The target was a nucleotidyltransferase family protein from Gammaproteobacteria: MSTKPVIGLLLAAGLSSRYRAVSGRHKLLEAVPDGLPGAGTPLALCAARSLRAGTDAVLAIVRPEDEPLAGLLAASGCEVLGFASPGLGASLAFGVRARPEAGGWLVLPADLPFVRPSTVQAVRAALAVSPCAAPAYRNQRGHPVGFGARHYAALAALDGDRGARDLLETRGWQRIGVDDPGCVADIDVPADLEACLRPR

The starting binder was this nanobody: EVQLVESGGGVVQPGGSLRLSCAASGSISSFSFTAWYRQAPGKQRELVALISRYGYTYSADSVKGRFTISRVNAKDTVYLQMNSLRPEDTALYYCYMSRYGGYRYVDYWGQGTLVTVSS

Here is the predicted structure of the unmutated complex.
């Protein structure tokens, strides 16, 4: 009955340079503003909790020097790995290599705090019949992106210049239509959070 | 091998206060973050409050404004000041510390100290 575990990979090793340039604050430790789902909760915690809802465990990739973020994610139940990441592709490869025994990986950048748990669960379910799946909101591909175990070698070979986008384009992916704008609503600057407060 | 020993638990009436202490058997200056968790009967262990080595703090919504975590490296001790206690705060409270081990963060847990809030 039980298959190999599906691992959530939370990619949280970015530098958040634009957010810091505008605000002087650490993006992923910012609390969700009043009026949005998860108000008062740090952005990274929101992302971690949504990812956990559709996975058997969450492995968070955090820069070694980012001790407050590492602490928060470990305290939320993530296994936390330190990685001085040059880019999202490298973070993904590092996480995949840390869990080579997984039945699959659901990959979520931590700057998408508003992905619904139901979206994560739908991507997890799609891996039962497709080696690669992602949600789509109004024809835009969103997150998390799910990869089955057959993709290990390709994922493990990614580096800082190469993201999963090339893999998705060459190998195809199962589209999962969702009514979840959170799956495409990444937070890069404080204004992105303010934009989420305006529902229309 | 660092051992963590909690103290300060006990029975208190609603509205009362307690201060929990967690003494480490060695220096805590190397721990990236320290925290208090709690586990009520029949429930999962939950994070109550966290403080990083550099002073970042987080508290669960259920205890915000009532509980304060602090860390005193010179005493190798972490504290949880609990004010305005409620019956739903009744739980076994655990001290937790974590540090970077060169690849992953390594966790240390205390044995727990019981807090009972009862009239």
């Amino acid at each position: 009955m039980s298959t190999k575990p599906v691992i959530g990979l939370l990619l949280a090793a970015g530098l958040s340079s634009r957010y810091r340039a505008v605000s002087g604050r650490h993006k992923l430790l910012e609390a969700v503003p009043d009026g949005l789902p998860g108000a008062g909760t740090p952005l990274a915690l929101c992302a971690a909790r949504s990812l956990r809802a559709g996975t058997d465990a969450v492995l968070a990739i955090v820069r070694p020097e980012d001790e407050p973020l590492a602490g928060l994610l470990a305290a939320s139940g993530c296994e936390v790995l330190g990685f001085a990441s040059p880019g999202l592709g490298a973070s993904l490869a590092f996480g995949v290599r840390a869990r080579p025994e997984a039945g699959g990986w659901l990959v979520l950048p931590a700057d998408l705090p508003f992905v619904r748990p139901s979206t994560v669960q739908a991507v997890r379910a799609a891996l039962a019949v497709s080696p690669c799946a992602a949600p789509a909101y109004r024809n835009q591909r969103g997150h998390p992106v799910g990869f089955g175990a057959r993709h290990y070698a390709a994922l493990a070979a990614l580096d800082g210049d190469r993201g999963a986008r090339d893999l998705l384009e060459t190998r195809g992916w199962q589209r999962i239509g969702v009514d979840d704008p959170g799956c495409v609503a990444d937070i890069d600057v404080p204004a992105d959070l303010e934009a989420c407060l305006r529902p229309r | 091998e660092v051992q963590l020993v909690e103290s300060g638990g006990g029975v208190v009436q609603p509205g009362g206060s307690l201060r929990l202490s967690c003494a480490a058997s060695g220096s805590i200056s190397s721990f990236s973050f320290t925290a208090w968790y709690r586990q009520a009967p029949g429930k999962q262990r939950e994070l109550v409050a966290l403080i990083s080595r550099y002073g970042y703090t987080y508290s669960a919504d259920s205890v915000k404004g009532r509980f304060t975590i602090s860390r005193v490296n010179a005493k190798d001790t972490v504290y949880l000041q609990m004010n305005s206690l409620r019956p739903e705060d009744t739980a076994l409270y655990y001290c937790y510390m974590s540090r970077y081990g060169g690849y992953r963060y390594v966790d240390y847990w205390g044995q727990g100290t019981l807090v009972t809030v009862s009239s």

The site combined a helical surface, including target residues E67, P68, A70, G71 and L72, with a neighbouring strand running from E79 to G82. The nanobody's CDR1 and CDR2 lay mainly against the helical part, and its CDR3 followed the strand. Numbering runs sequentially along each chain, with no antibody scheme. Every structure and outcome here came from computation, and nothing was measured at the bench. Each step made substitutions in the incumbent, the best binder so far, and was judged against it.

The first step, Y58W, was expected to hurt binding badly. In CDR2, Y58 had rested against the target's P42, L45 and L72, and with tryptophan no reliable complex emerged. The larger ring may have been a poor fit for that nonpolar patch.

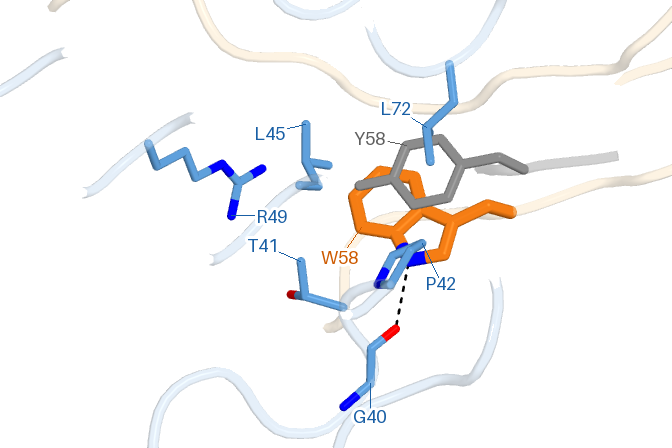
Y58W near target P42, L45 and L72, with the old side chain gray, the new one orange and target residues blue, as in all close-ups. These views use one predicted model apiece and draw its polar contacts as dashes; a bond that most other predictions lack is treated as absent in the text.

Y58T+R104Q was also expected to hurt greatly, and left the binder's placement uncertain. Threonine removed the ring at 58, while glutamine removed the charge with which R104, in CDR3, had paired with target E79. Either loss could have been responsible.

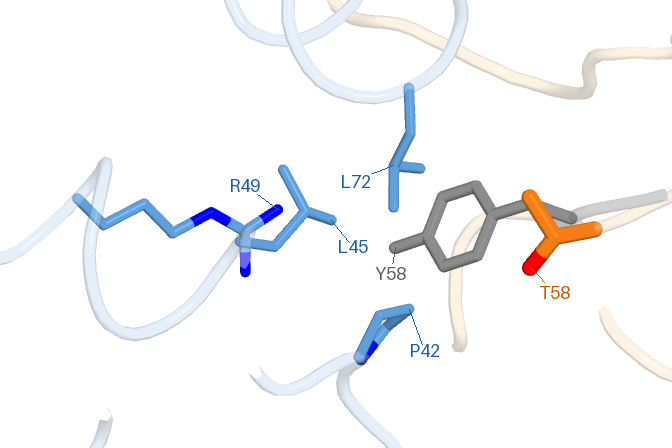
Y58T, laid onto the incumbent's pose, near target P42, L45 and L72.

For F33R, the expectation was again severe harm. F33, in CDR1, had covered the target's A70, G71 and A74, whose tiny side chains let a ring lie close to the helix. Arginine gave no dependable pose, plausibly because its charge found no partner there.

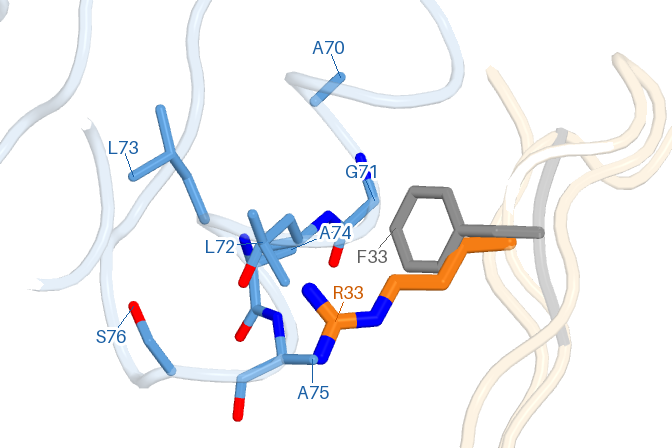
F33R, laid onto the incumbent's pose, near target A70, G71 and A74.

Y54D was expected to help a great deal, and became the incumbent. This CDR2 tyrosine had only grazed target E67, and the aspartate only brushed P68. Meanwhile, the framework's Y37 lost its hold on target A75, and K64 its hydrogen bond to the backbone of target G40. These contacts did not explain the gain.

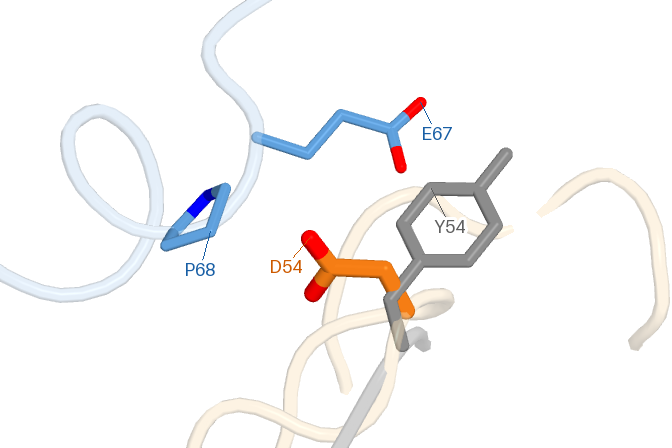
Y54D beside target E67 and P68.

Next came S30R+T34S, which was expected to help plainly and was carried forward. Neither CDR1 position touched the target steadily, before or after, but the binder's Y103 gained contact with target F94. The effect may have been indirect, through loop shape, and neither substitution could be credited alone.

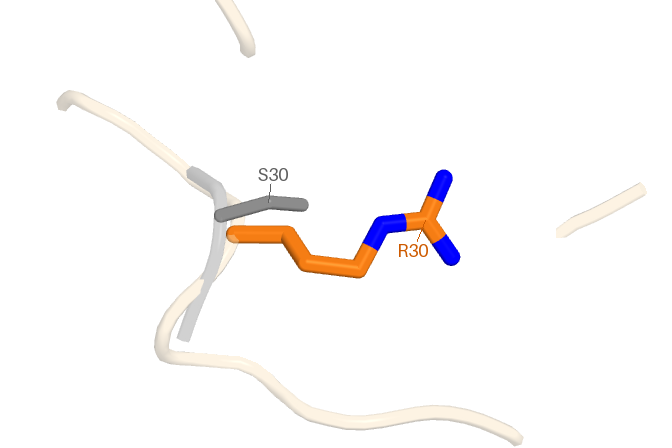
S30R, with no target residue close enough to draw.

Y96F+Y105K was expected to hurt heavily. In CDR3, Y96 had scarcely reached target A74, whereas Y105 had lain against A70 and V80. The variant had no trustworthy pose. Putting a charged lysine on that nonpolar surface seemed the likelier cause, though the pair was never separated.

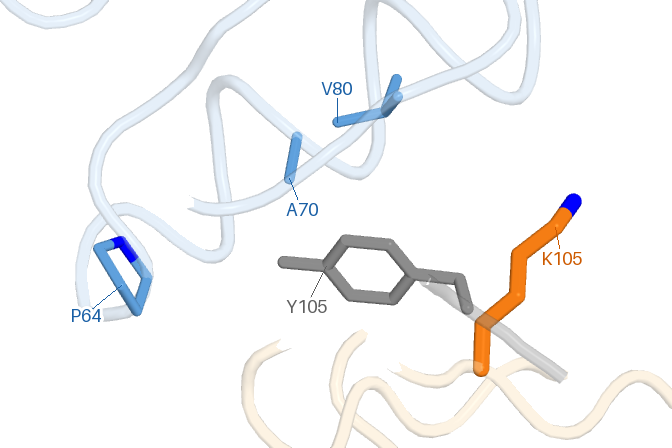
Y105K near target P64, A70 and V80.

With Y58D, binding was expected to suffer greatly. The ring that had covered target P42, L45 and L72 gave way to a short, charged side chain, and no convincing complex formed. Aspartate is costly to bury and probably could not span the patch.

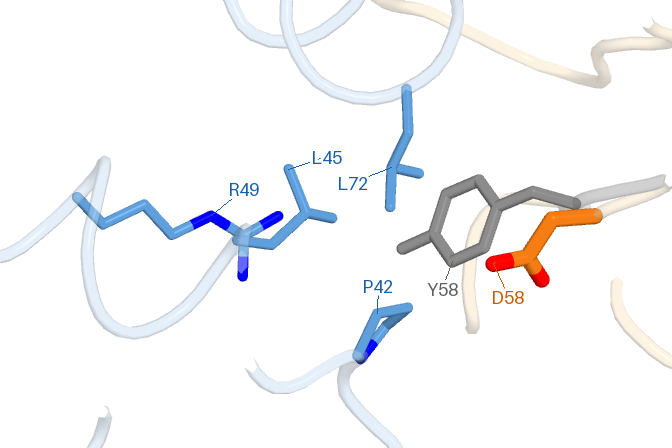
Y58D, laid onto the incumbent's pose, near target P42, L45 and L72.

Y58Q was expected to hurt plainly, though less drastically. Glutamine still reached target L72 but gave up P42 and L45. Together, the variants at 58 suggested a need for tyrosine's particular size and shape: a neutral, flexible chain did part of the job, while a bigger ring was no substitute.

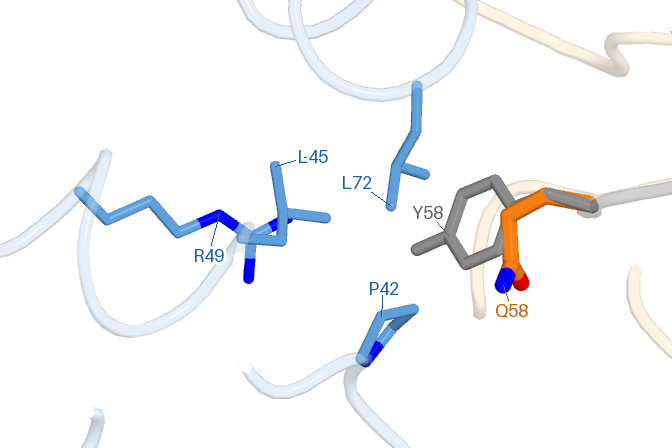
Y58Q near target P42, L45 and L72.

A large expected loss followed from L50Y. The CDR2 leucine had sat against target G71, and tyrosine left the docking unresolved. Glycine lets a partner come very near the helix backbone, so there may have been no room for a long, rigid ring.

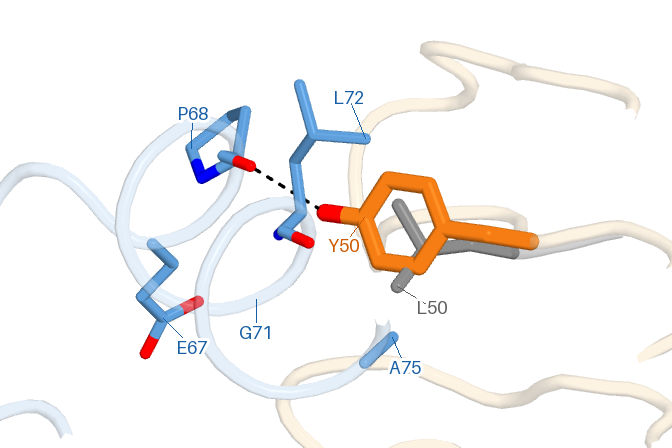
L50Y near target P68, G71 and L72.

R53N+Y100N was expected to do serious damage. R53, in CDR2, had formed a salt bridge with target E67, and Y100, in CDR3, had leaned on P64 and G82. The short, polar asparagines offered neither the charge nor the nonpolar surface, and no reliable pose remained. The blame could not be divided.

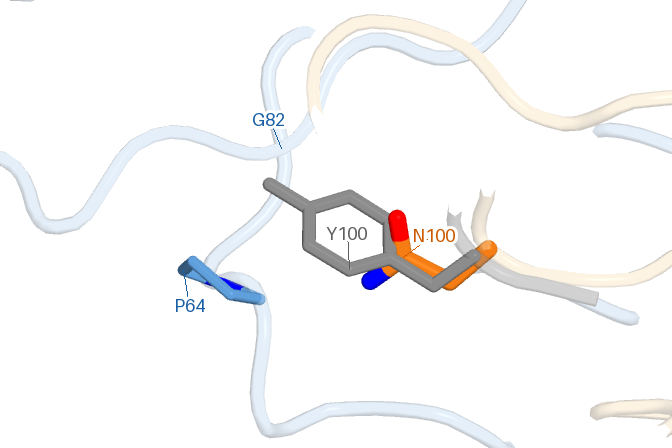
Y100N near target P64 and G82.

On its own, R53H was expected to hurt badly too, with no secure placement of the binder. Histidine is shorter than arginine and mostly uncharged at neutral pH, so it probably could not sustain the salt bridge to target E67.

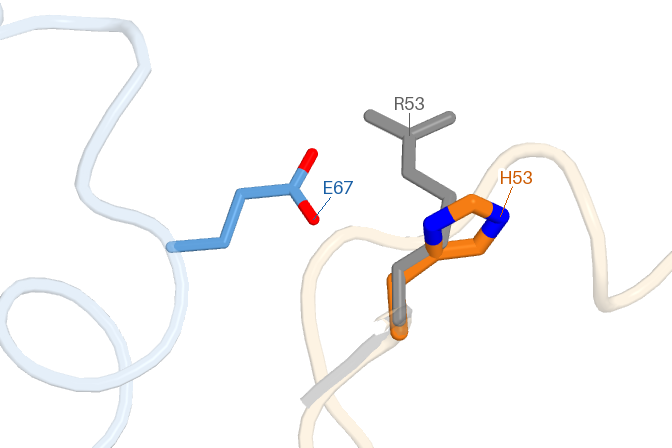
R53H beside target E67.

S52T+R53S was likewise expected to hurt sharply, leaving the complex ill defined. Threonine added a methyl group where S52 had nestled against target P68, and serine took away the charge facing E67. Given the result with histidine, losing arginine may have been enough, so the effect of threonine stayed unknown.

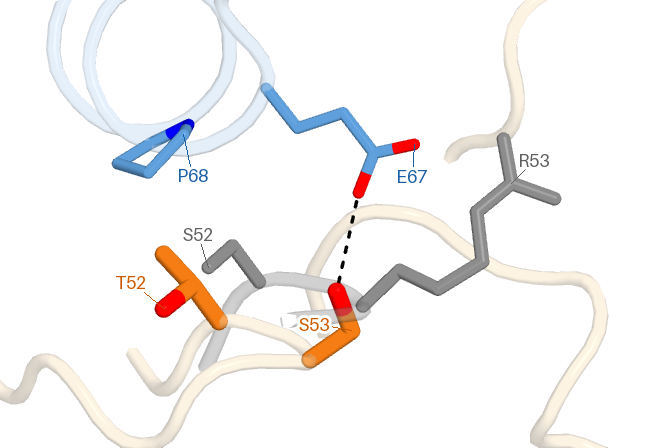
S52T+R53S beside target E67 and P68.

Y100L was expected to help plainly, and took over as the incumbent. Leucine kept the tyrosine's contacts with target P64 and G82, and elsewhere the binder's L50 now reached L72. A more compact nonpolar side chain may have let the binder settle closer to the helix.

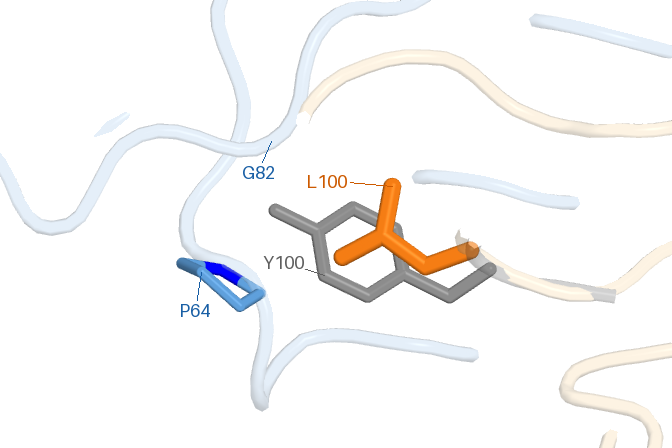
Y100L against target P64 and G82.

D54E was expected to make little difference, so the aspartate stayed. By now D54 rested on target P68, and glutamate did the same with the same charge. The extra length apparently added nothing.

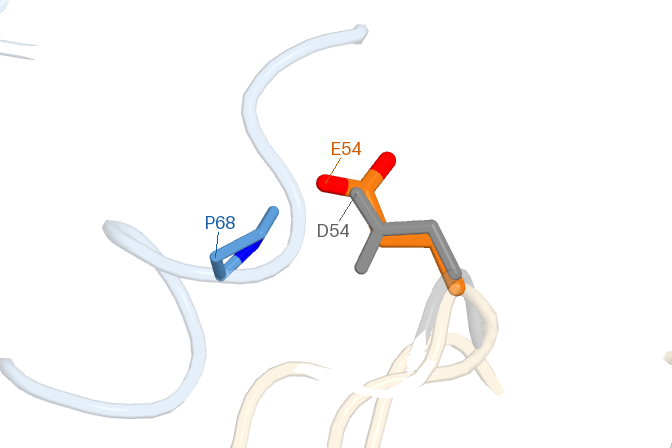
D54E beside target P68.

Y103F was expected to leave binding about level, and was not adopted. Phenylalanine kept this CDR3 position's backbone hydrogen bond to target G82 and its contact with F94, though not the one with L81. The tyrosine hydroxyl therefore seemed dispensable.

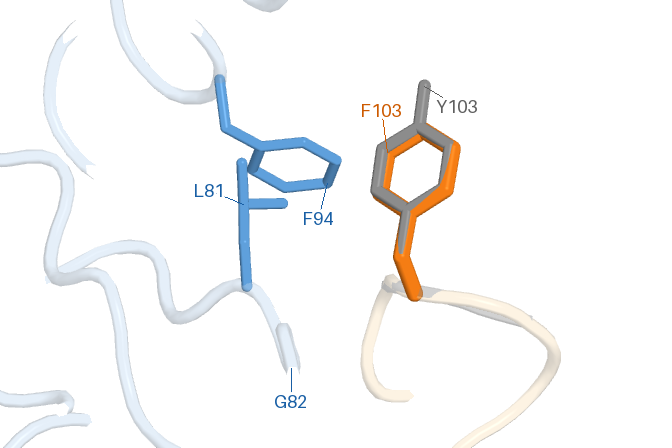
Y103F near target L81, G82 and F94.

The best design overall carried S30R+T34S+Y54D+Y100L. It had a confidently modelled interface and was predicted to bind far better than the starting nanobody.

Its sequence was: EVQLVESGGGVVQPGGSLRLSCAASGSISRFSFSAWYRQAPGKQRELVALISRDGYTYSADSVKGRFTISRVNAKDTVYLQMNSLRPEDTALYYCYMSRLGGYRYVDYWGQGTLVTVSS

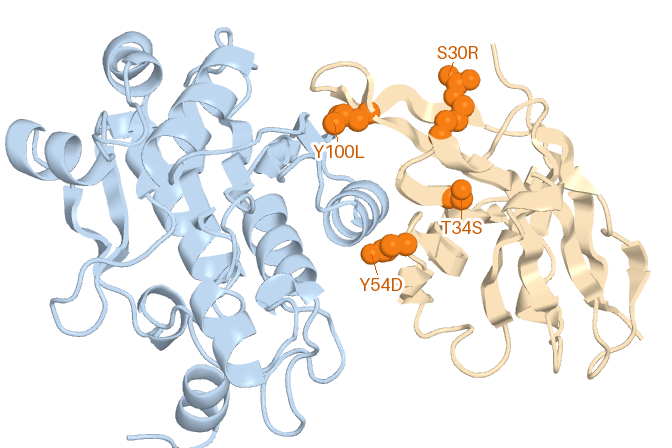
The final complex, with the target pale blue, the binder pale orange and side chains that differ from the start as orange spheres.

So what did this target want? Along the helical surface, the predictions favored closely fitted, largely nonpolar side chains: the binder's F33 over target A70, G71 and A74, its L50 against G71 and L72, and its Y58 across P42, L45 and L72. They also favored a long, positive side chain at binder position 53, facing target E67, and either acidic residue at 54, beside P68.

Along the strand, they favored leucine over tyrosine at binder position 100, against target P64 and G82, and accepted tyrosine or phenylalanine at 103, with its backbone bonded to G82. The binder's R104, paired with target E79, and Y105, over A70 and V80, looked worth keeping, although each was changed only alongside another substitution. What the predictions argued against was bulkier rings at 50 or 58, charged or smaller polar side chains on the nonpolar patches, and giving up the arginine at 53.